# Maturing a nanobody against a RelE/ParE-family toxin, one mutant at a time

## The starting design and how it sat

The target was a type II toxin-antitoxin system toxin of the RelE/ParE family, from Hyphomicrobiales; the stretch used may be one domain of it. In such systems, a partner antitoxin normally holds the toxin in check.

Target sequence: MARLLFTQAARADLADAVNWYDTHAPHVVPQFRDALRSALIRIAENPKQFPPALKNTRRALLRRFPYILVFREMHDAVYVVAVFHTSRDPLIWKRRS

The binder was a nanobody, a single antibody domain that reaches its target mainly through three loops, CDR1 to CDR3.

Starting design: QVQLQESGGGLVQPGGSLRLSCAASGSIISSLDVGWYRQAPGKQRELVAAIFTSGSTNYADSVKGRFTISRDNAKNTVYLQMNSLKPEDTAVYYCTALDPRRFEAYWGQGTQVTVSS

Predicted structure:
């Protein structure tokens, strides 16, 4: 199991997503958090099962939710660098390290 | 640092029962979303049951009515009561957790459940 860490920007992305659901569909928040947990565990177990993306990253789509986790495998850990809604401009995260 | 320790797996006959335990250290269990996943040989890992910080629960369709997830805050432990076990329930069962404030995930080493005549 790889150690899994979040950049500050990715934590903010997740907080925004949870807040949006908590405001607009609070009964969905447990399902979103379950989908997130499932994705994080699969990433930590085998990051290479996910398709590559730009800047030496990979993408994982949350099951049943329109959110993508963008992560980078580093020497000592896997870093989630962005979380964004599939309808948003993918360039939003490209300037992140 | 949060650690999860599973116990309670074993060999049981079809129709039997087992109770799995997931004891947490390094965090208070009620502050985590806790779930059980299972993986049979050659299959993908699948959600079995989850209990959220709110106390609400979620179950896979294949286990509804047979399995019950619960939390004992005094013992810092989550349980999975598995009744009416079938050979199809044979798998390694993993306790998993998410800290919903930090978005950090944790994973136990797994406990084997074997349902066989």
């Amino acid at each position: 199991m790889a150690r899994l860490l979040f950049t500050q920007a990715a934590r903010a992305d997740l907080a925004d997503a949870v807040n949006w659901y908590d405001t607009h569909a609070p009964h969905v928040v447990p399902q979103f958090r379950d989908a997130l947990r499932s994705a994080l565990i699969r990433i930590a177990e085998n990051p290479k099962q996910f398709p590559p993306a730009l800047k030496n990253t990979r993408r994982a789509l949350l099951r049943r939710f329109p959110y993508i986790l963008v992560f980078r495998e580093m020497h000592d850990a896997v870093y989630v660098v962005a979380v964004f809604h599939t309808s948003r401009d993918p360039l939003i995260w490209k300037r992140r390290s | 640092q949060v650690q999860l320790q599973e116990s309670g797996g074993g060999l049981v006959q079809p129709g039997g029962s087992l109770r799995l335990s997931c004891a947490a250290s390094g965090s208070i269990i009620s502050s985590l979303d806790v779930g059980w996943y299972r993986q049979a040989p050659g299959k993908q890992r699948e959600l079995v049951a989850a209990i959220f910080t709110s106390g609400s629960t979620n179950y896979a369709d294949s286990v509804k009515g047979r399995f019950t997830i619960s939390r004992d805050n005094a013992k810092n432990t989550v349980y999975l009561q598995m009744n009416s076990l079938k050979p199809e329930d044979t798998a390694v069962y993993y306790c998993t957790a998410l800290d919903p404030r930090r978005f950090e995930a944790y994973w136990g080493q797994g406990t084997q459940v074997t349902v066989s005549s």

Residues are numbered sequentially along each chain, not by an antibody scheme. All structures and all effects on binding described here were computed, not measured.

The modelled nanobody lay mostly against target helices rich in arginine and leucine. In CDR1, binder D33 formed a salt bridge with target R33. In CDR2, F52 packed on target P30 and D34, and T53 hydrogen-bonded to target R33. CDR3 supplied the greasy center: F103 sat among target F6, L14, A15, V18 and L36, L98 and P100 lay against target arginines, T96 met target I41, and A105 touched target L40. Framework residues closed the edge, with binder R45 paired to target E45, Y37 on target S38, L47 on target D34, and W107 on target M1 and I41.

Each mutant below was compared with the working design, meaning the best design so far. A substitution was carried forward only if it was predicted to improve binding.

## D33E

The first substitution lengthened an acidic side chain in CDR1. Binder D33 held a salt bridge with target R33, and glutamate kept the negative charge while adding reach.

The predicted effect of D33E on binding, judged against the working design, was a reduction, so D33 stayed. The model could not place E33 with confidence. Since the charge was unchanged, the extra length probably suited this spot poorly.

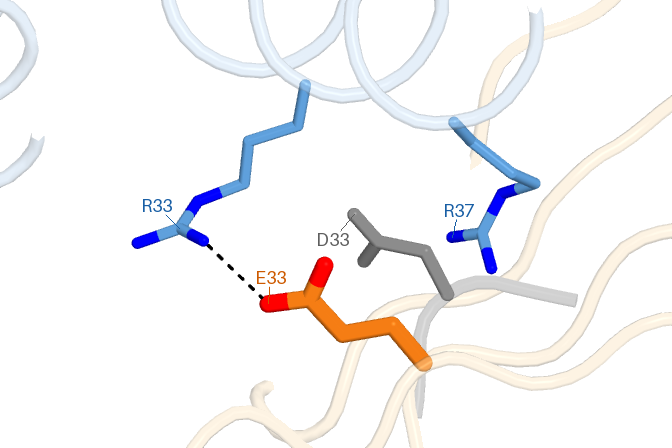
Close-up of D33E, with the old side chain in gray, the new one in orange and target residues R33 and R37 in blue. These views use one predicted model apiece and draw its polar contacts as dashes; some don't hold up in repeat predictions, and the text doesn't count them.

## D33N

Asparagine is close to aspartate in size but carries no charge. The residue it replaced was again the binder's partner for target R33.

The D33N mutant was compared with the working design, and its predicted binding was judged worse. The substitution was dropped. N33 had no reliable position in the model, and a neutral side chain cannot form a salt bridge with an arginine, which likely explains the loss.

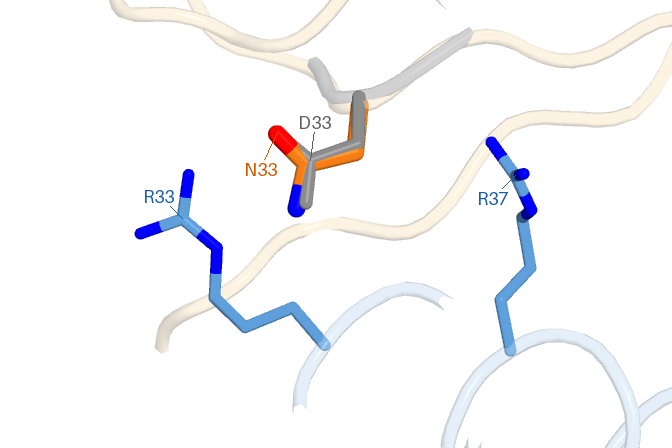
Close-up of D33N, laid onto the earlier design's pose, with target residues R33 and R37.

## D33I

Here the same acidic residue, still paired with target R33, gave way to a branched, purely nonpolar one.

The interface with the target after D33I was predicted to be less stable, and the working design stood unchanged. I33 found no dependable placement. A greasy side chain offers nothing to balance the positive charge of target R33, a plausible reason for the drop.

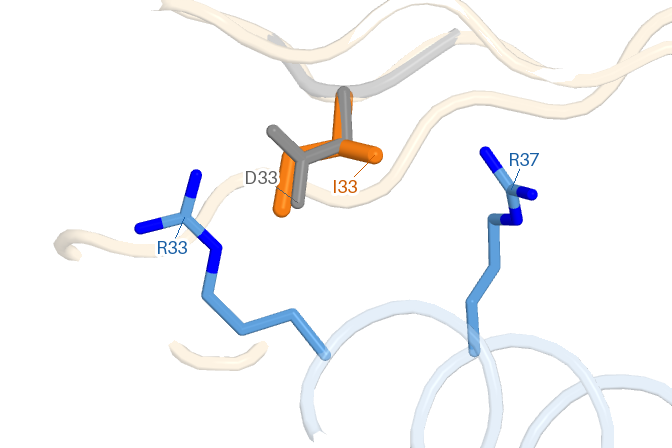
Close-up of D33I, laid onto the earlier design's pose, with target residues R33 and R37.

## F52Y + S56T

Two CDR2 substitutions came together. F52 packed on target P30 and D34; S56 made no steady contact with the target. F52Y added a hydroxyl to an aromatic ring, and S56T added a methyl group to a small polar residue.

When it came to F52Y + S56T, predicted binding to the target got far better, and both substitutions entered the working design. Y52 kept the packing on target P30 and D34 and gained a hydrogen bond to D34. T56 still touched nothing steadily. The new hydrogen bond is a likely contributor, but the two changes were never separated, so neither can be given the credit alone.

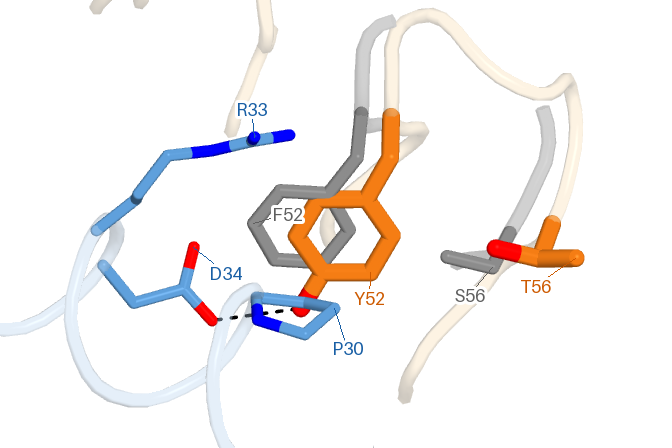
Close-up of F52Y + S56T, with target residues P30, R33 and D34.

## P100T

In CDR3, P100 packed on target R33. Threonine is of similar size but more polar, and it lacks proline's ring.

What P100T did to predicted binding, relative to the working design, was reduce it greatly, so P100 was kept. T100 still lay against target R33. Around it, however, binder L98 lost its packing on target R37 and F103 lost target L36, while binder R45 picked up target I41. The cost may therefore lie in the disturbed neighbors more than at position 100 itself.

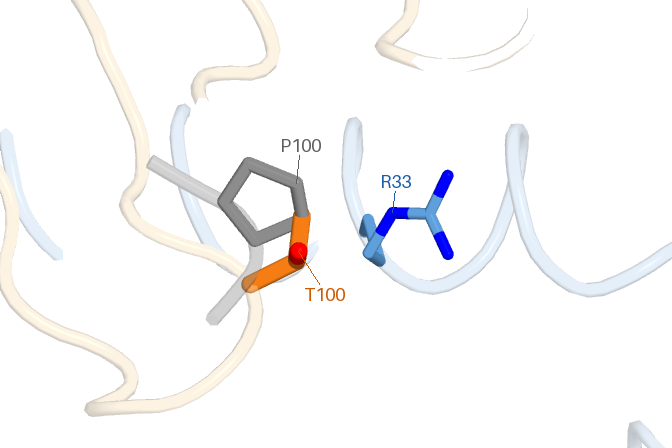
Close-up of P100T, with target residue R33.

## A105S

A105, near the end of CDR3, packed on target L40. Serine is barely larger, but it brings a hydroxyl group.

The A105S mutant was predicted to bind the target far less avidly than the working design, and it was set aside. S105 could not be positioned with confidence. A polar group facing a leucine is a probable weakness, although so large a fall from so small a change is not fully explained by the contacts.

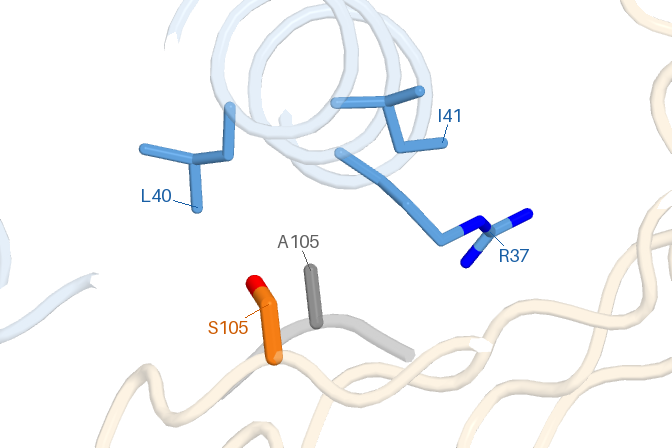
Close-up of A105S, with target residues R37, L40 and I41.

## L98F

L98 in CDR3 packed on target R33 and R37. Phenylalanine stayed nonpolar but was bulkier and aromatic.

The predicted effect of L98F on binding, judged against the working design, was a large reduction, and L98 remained. F98 turned to target L36 and L40 instead. Binder Y37, R45 and N58 gained contacts with target R37, I41 and D34 respectively, but F103 lost target A15 and V18, and the backbone of binder R102 lost its hydrogen bond to target R11. The larger ring probably displaced its neighbors.

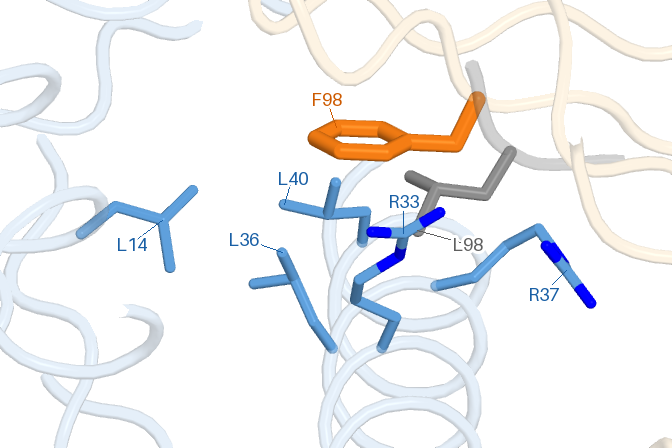
Close-up of L98F, with target residues L14, R33, L36, R37 and L40.

## A105L

Position 105 was tried again, this time with a much larger nonpolar side chain in place of the alanine resting on target L40.

The A105L mutant was compared with the working design, and its predicted binding was judged worse, so A105 stayed. L105 actually touched more of the target, reaching R37, L40 and I41, and binder Y37 gained hydrogen bonds to target R37 and S38. In exchange, Y52 lost its hydrogen bond to target D34, and T96 lost its contacts with target R37. The added bulk seemingly cost more elsewhere than it earned locally.

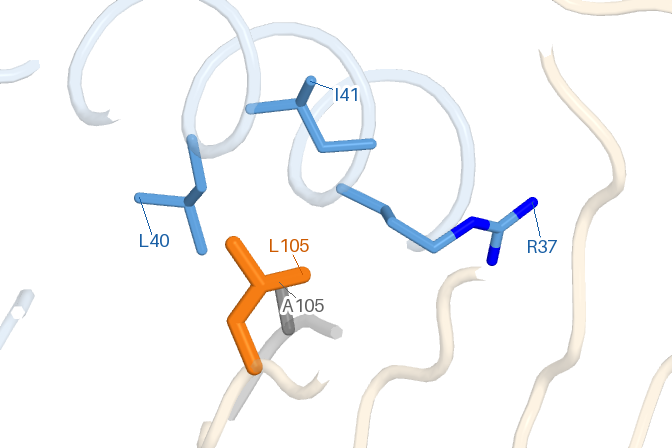
Close-up of A105L, with target residues R37, L40 and I41.

## A50I

A50, at the edge of CDR2, only grazed target D34 and R37. Isoleucine offered a larger nonpolar surface there.

The interface with the target after A50I was predicted to be far less stable, and the substitution was not kept. I50 did pack on target R37, as did binder Y37, and R45 reached target I41, yet T96 lost its packing on R37. Crowding around that arginine is a reasonable guess, but the contacts alone do not account for the size of the loss.

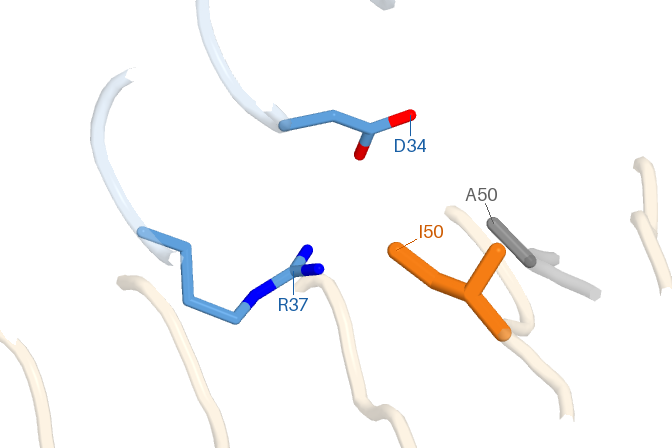
Close-up of A50I, with target residues D34 and R37.

## L98I

Isoleucine has the same size and greasiness as leucine but branches differently. L98 was still packed on target R33 and R37.

When it came to L98I, predicted binding to the target got far worse, and the leucine was retained. I98 had no trustworthy placement. With size and polarity matched, side-chain shape is the likeliest culprit.

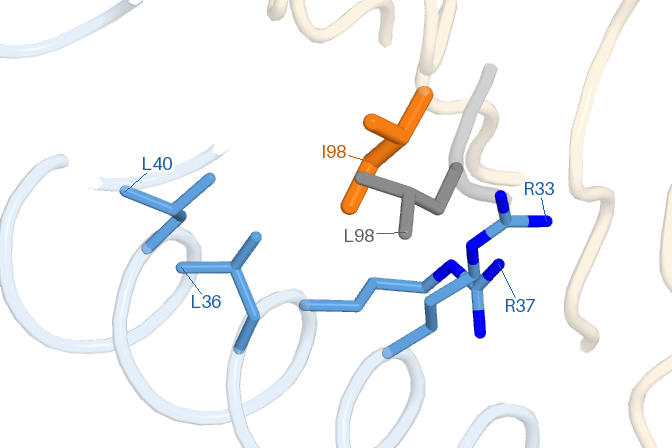
Close-up of L98I, with target residues R33, L36, R37 and L40.

## L98H

Histidine replaced the same leucine with a polar ring, again facing target R33 and R37.

What L98H did to predicted binding, relative to the working design, was reduce it greatly, so L98 held its place. The model gave H98 no settled position. A polar ring that can also take on positive charge probably suits a site lined with arginines badly.

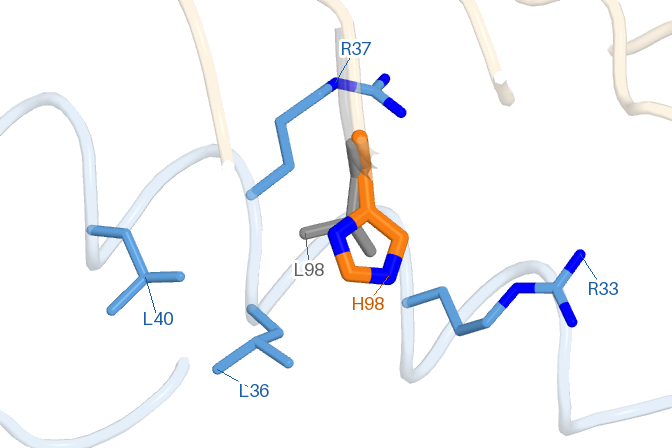
Close-up of L98H, laid onto the earlier design's pose, with target residues R33, L36, R37 and L40.

## E104D

In the working design, E104 of CDR3 formed a salt bridge with target R11. Aspartate carried the same charge on a shorter side chain.

The E104D mutant was predicted to bind the target more avidly than the working design, and D104 was carried forward. The salt bridge with target R11 persisted, while binder R102 now sat near R11, a pairing of like charges that should be unfavorable. The shorter acid may simply fit better, but the listed contacts do not show why.

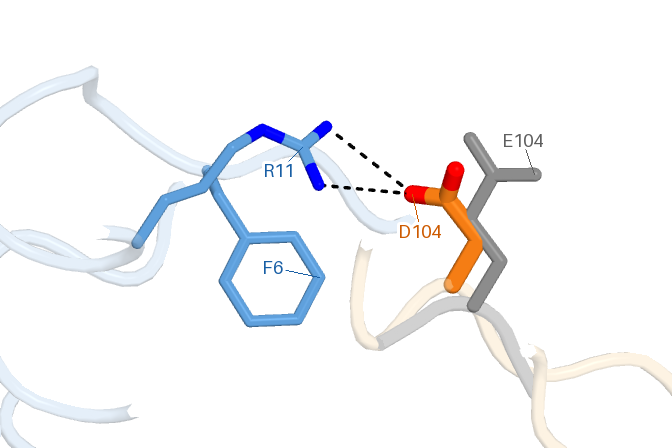
Close-up of E104D, with target residues F6 and R11.

## D33Y + G35S

Two CDR1 positions changed at once. D33 held its salt bridge with target R33, and G35 lightly brushed target R37. Tyrosine brought a large neutral ring, serine a small polar side chain.

The predicted effect of D33Y + G35S on binding, judged against the working design, was a large reduction, and neither was kept. Neither new residue could be placed confidently. Loss of the negative charge opposite target R33 probably contributed, but the pair does not reveal each share.

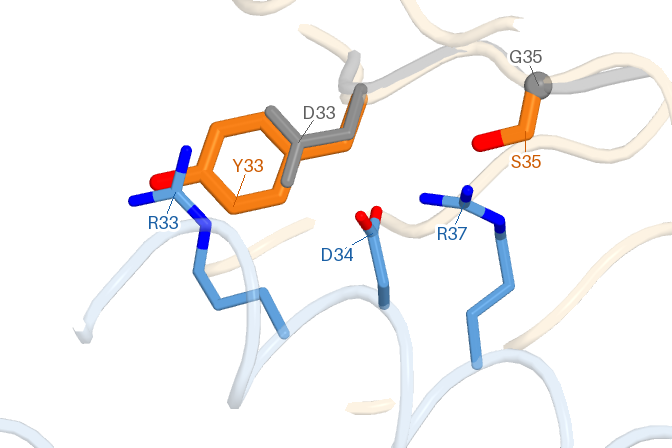
Close-up of D33Y + G35S, laid onto the earlier design's pose, with target residues R33, D34 and R37.

## D33M

Methionine put a long, flexible, uncharged side chain where D33 paired with target R33.

The D33M mutant was compared with the working design, and its predicted binding was judged far worse. D33 stayed. M33 had no well-defined position, and, lacking charge, it could not replace the salt bridge.

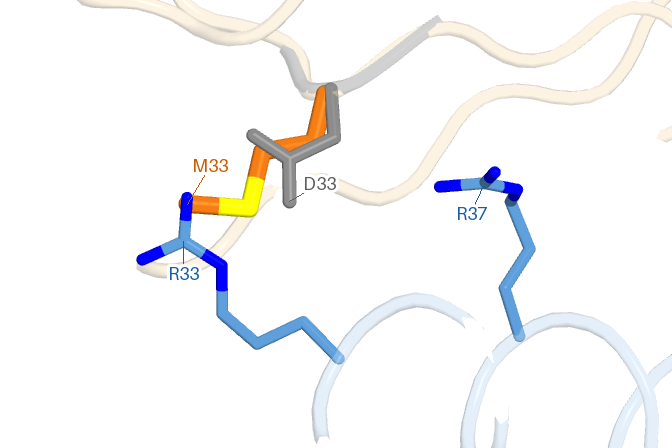
Close-up of D33M, laid onto the earlier design's pose, with target residues R33 and R37.

## D33Y + T96E

D33Y returned with a different companion. T96 in CDR3 hydrogen-bonded to target R37 and packed on R37 and I41; glutamate placed a negative charge near that arginine.

The interface with the target after D33Y + T96E was predicted to be far less stable, so both original residues remained. Neither Y33 nor E96 settled into a reliable position. Any attraction between E96 and target R37 evidently did not rescue the pair, and the missing charge at position 33 is again a likely factor.

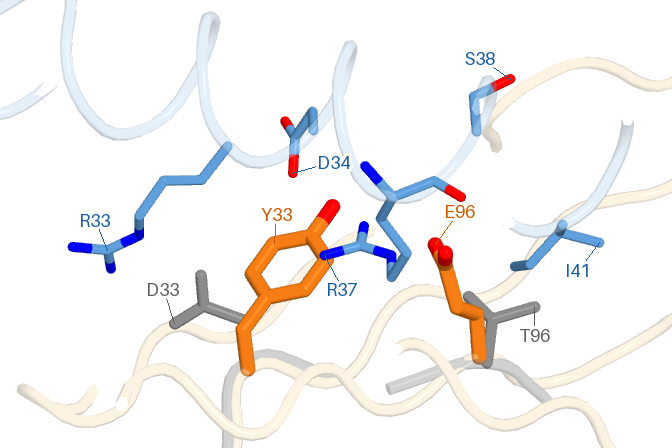
Close-up of D33Y + T96E, laid onto the earlier design's pose, with target residues R33, D34, R37, S38 and I41.

## F103R + D104E

F103 packed among target L14, A15, V18 and L36, while D104 held target R11. F103R swapped an aromatic ring for a long, charged side chain; D104E restored the original glutamate.

When it came to F103R + D104E, predicted binding to the target got far worse, and the working design was left alone. Neither new side chain was confidently placed. A positive charge is poorly suited to a nonpolar pocket, so F103R probably did much of the damage, though it was not tested alone.

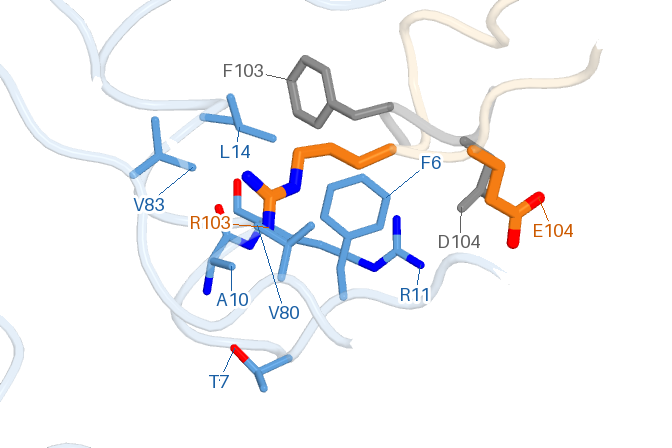
Close-up of F103R + D104E, laid onto the earlier design's pose, with target residues F6, T7, A10, R11, L14, V80 and V83.

## F103V

Valine kept position 103 nonpolar but was much smaller than the phenylalanine packed on target L14, A15, V18 and L36.

What F103V did to predicted binding, relative to the working design, was reduce it greatly, and F103 was retained. V103 had no dependable pose. Its smaller side chain probably left the pocket underfilled.

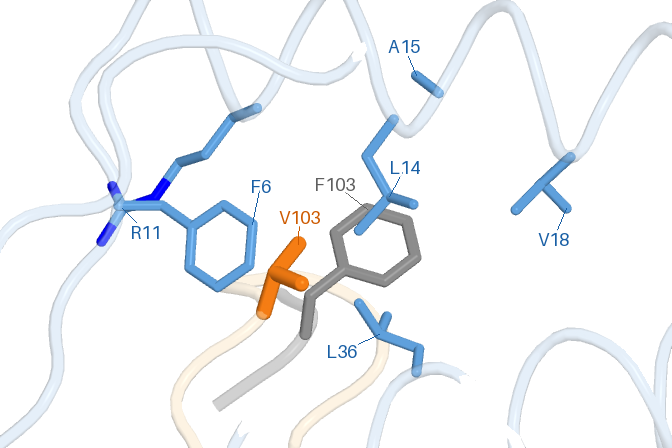
Close-up of F103V, with target residues F6, R11, L14, A15, V18 and L36.

## The best design

The best design overall was the starting nanobody with F52Y, S56T and E104D. It was predicted to bind far better than the starting design.

Final design: QVQLQESGGGLVQPGGSLRLSCAASGSIISSLDVGWYRQAPGKQRELVAAIYTSGTTNYADSVKGRFTISRDNAKNTVYLQMNSLKPEDTAVYYCTALDPRRFDAYWGQGTQVTVSS

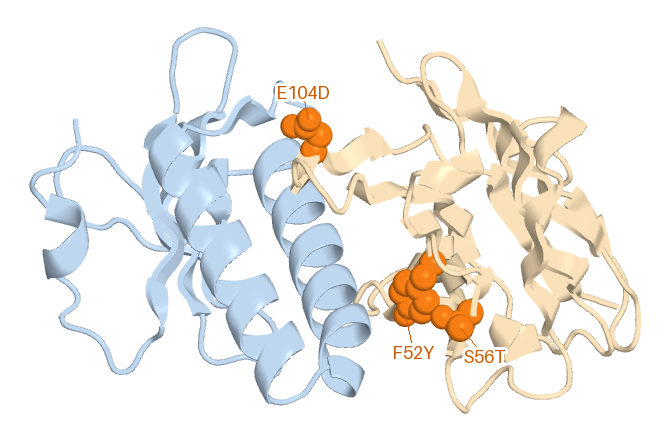
The whole final complex, with the target in pale blue, the binder in pale orange and the side chains that differ from the start shown as orange spheres.

## What this target wants from a binder

The predictions favored a greasy center ringed by well-placed charges. At the center, binder position 103 wanted a large aromatic side chain to fill the pocket formed by target L14, A15, V18 and L36; valine fared far worse, as did arginine when paired with D104E. Position 98 wanted leucine specifically, since bulkier, differently branched and polar replacements all lost heavily.

Around that center, the target's arginines called for acids of the right length. Position 33 favored aspartate opposite target R33: glutamate and every neutral replacement did worse, although tyrosine was tried only in company. Position 104 favored aspartate over glutamate opposite target R11, for reasons the contacts leave open.

In CDR2, tyrosine at position 52 combined packing on target P30 and D34 with a hydrogen bond to D34, but its benefit remains tied to S56T. Small residues suited tight spots: alanine at 105 was preferred to both serine and leucine, and alanine at 50 to isoleucine. Proline at 100 was also worth keeping.

What to avoid, then, is uncharged side chains opposite target R33, polar or undersized ones in the central pocket, and extra bulk at tight positions. More contacts did not guarantee better predicted binding: A105L gained several and still lost ground.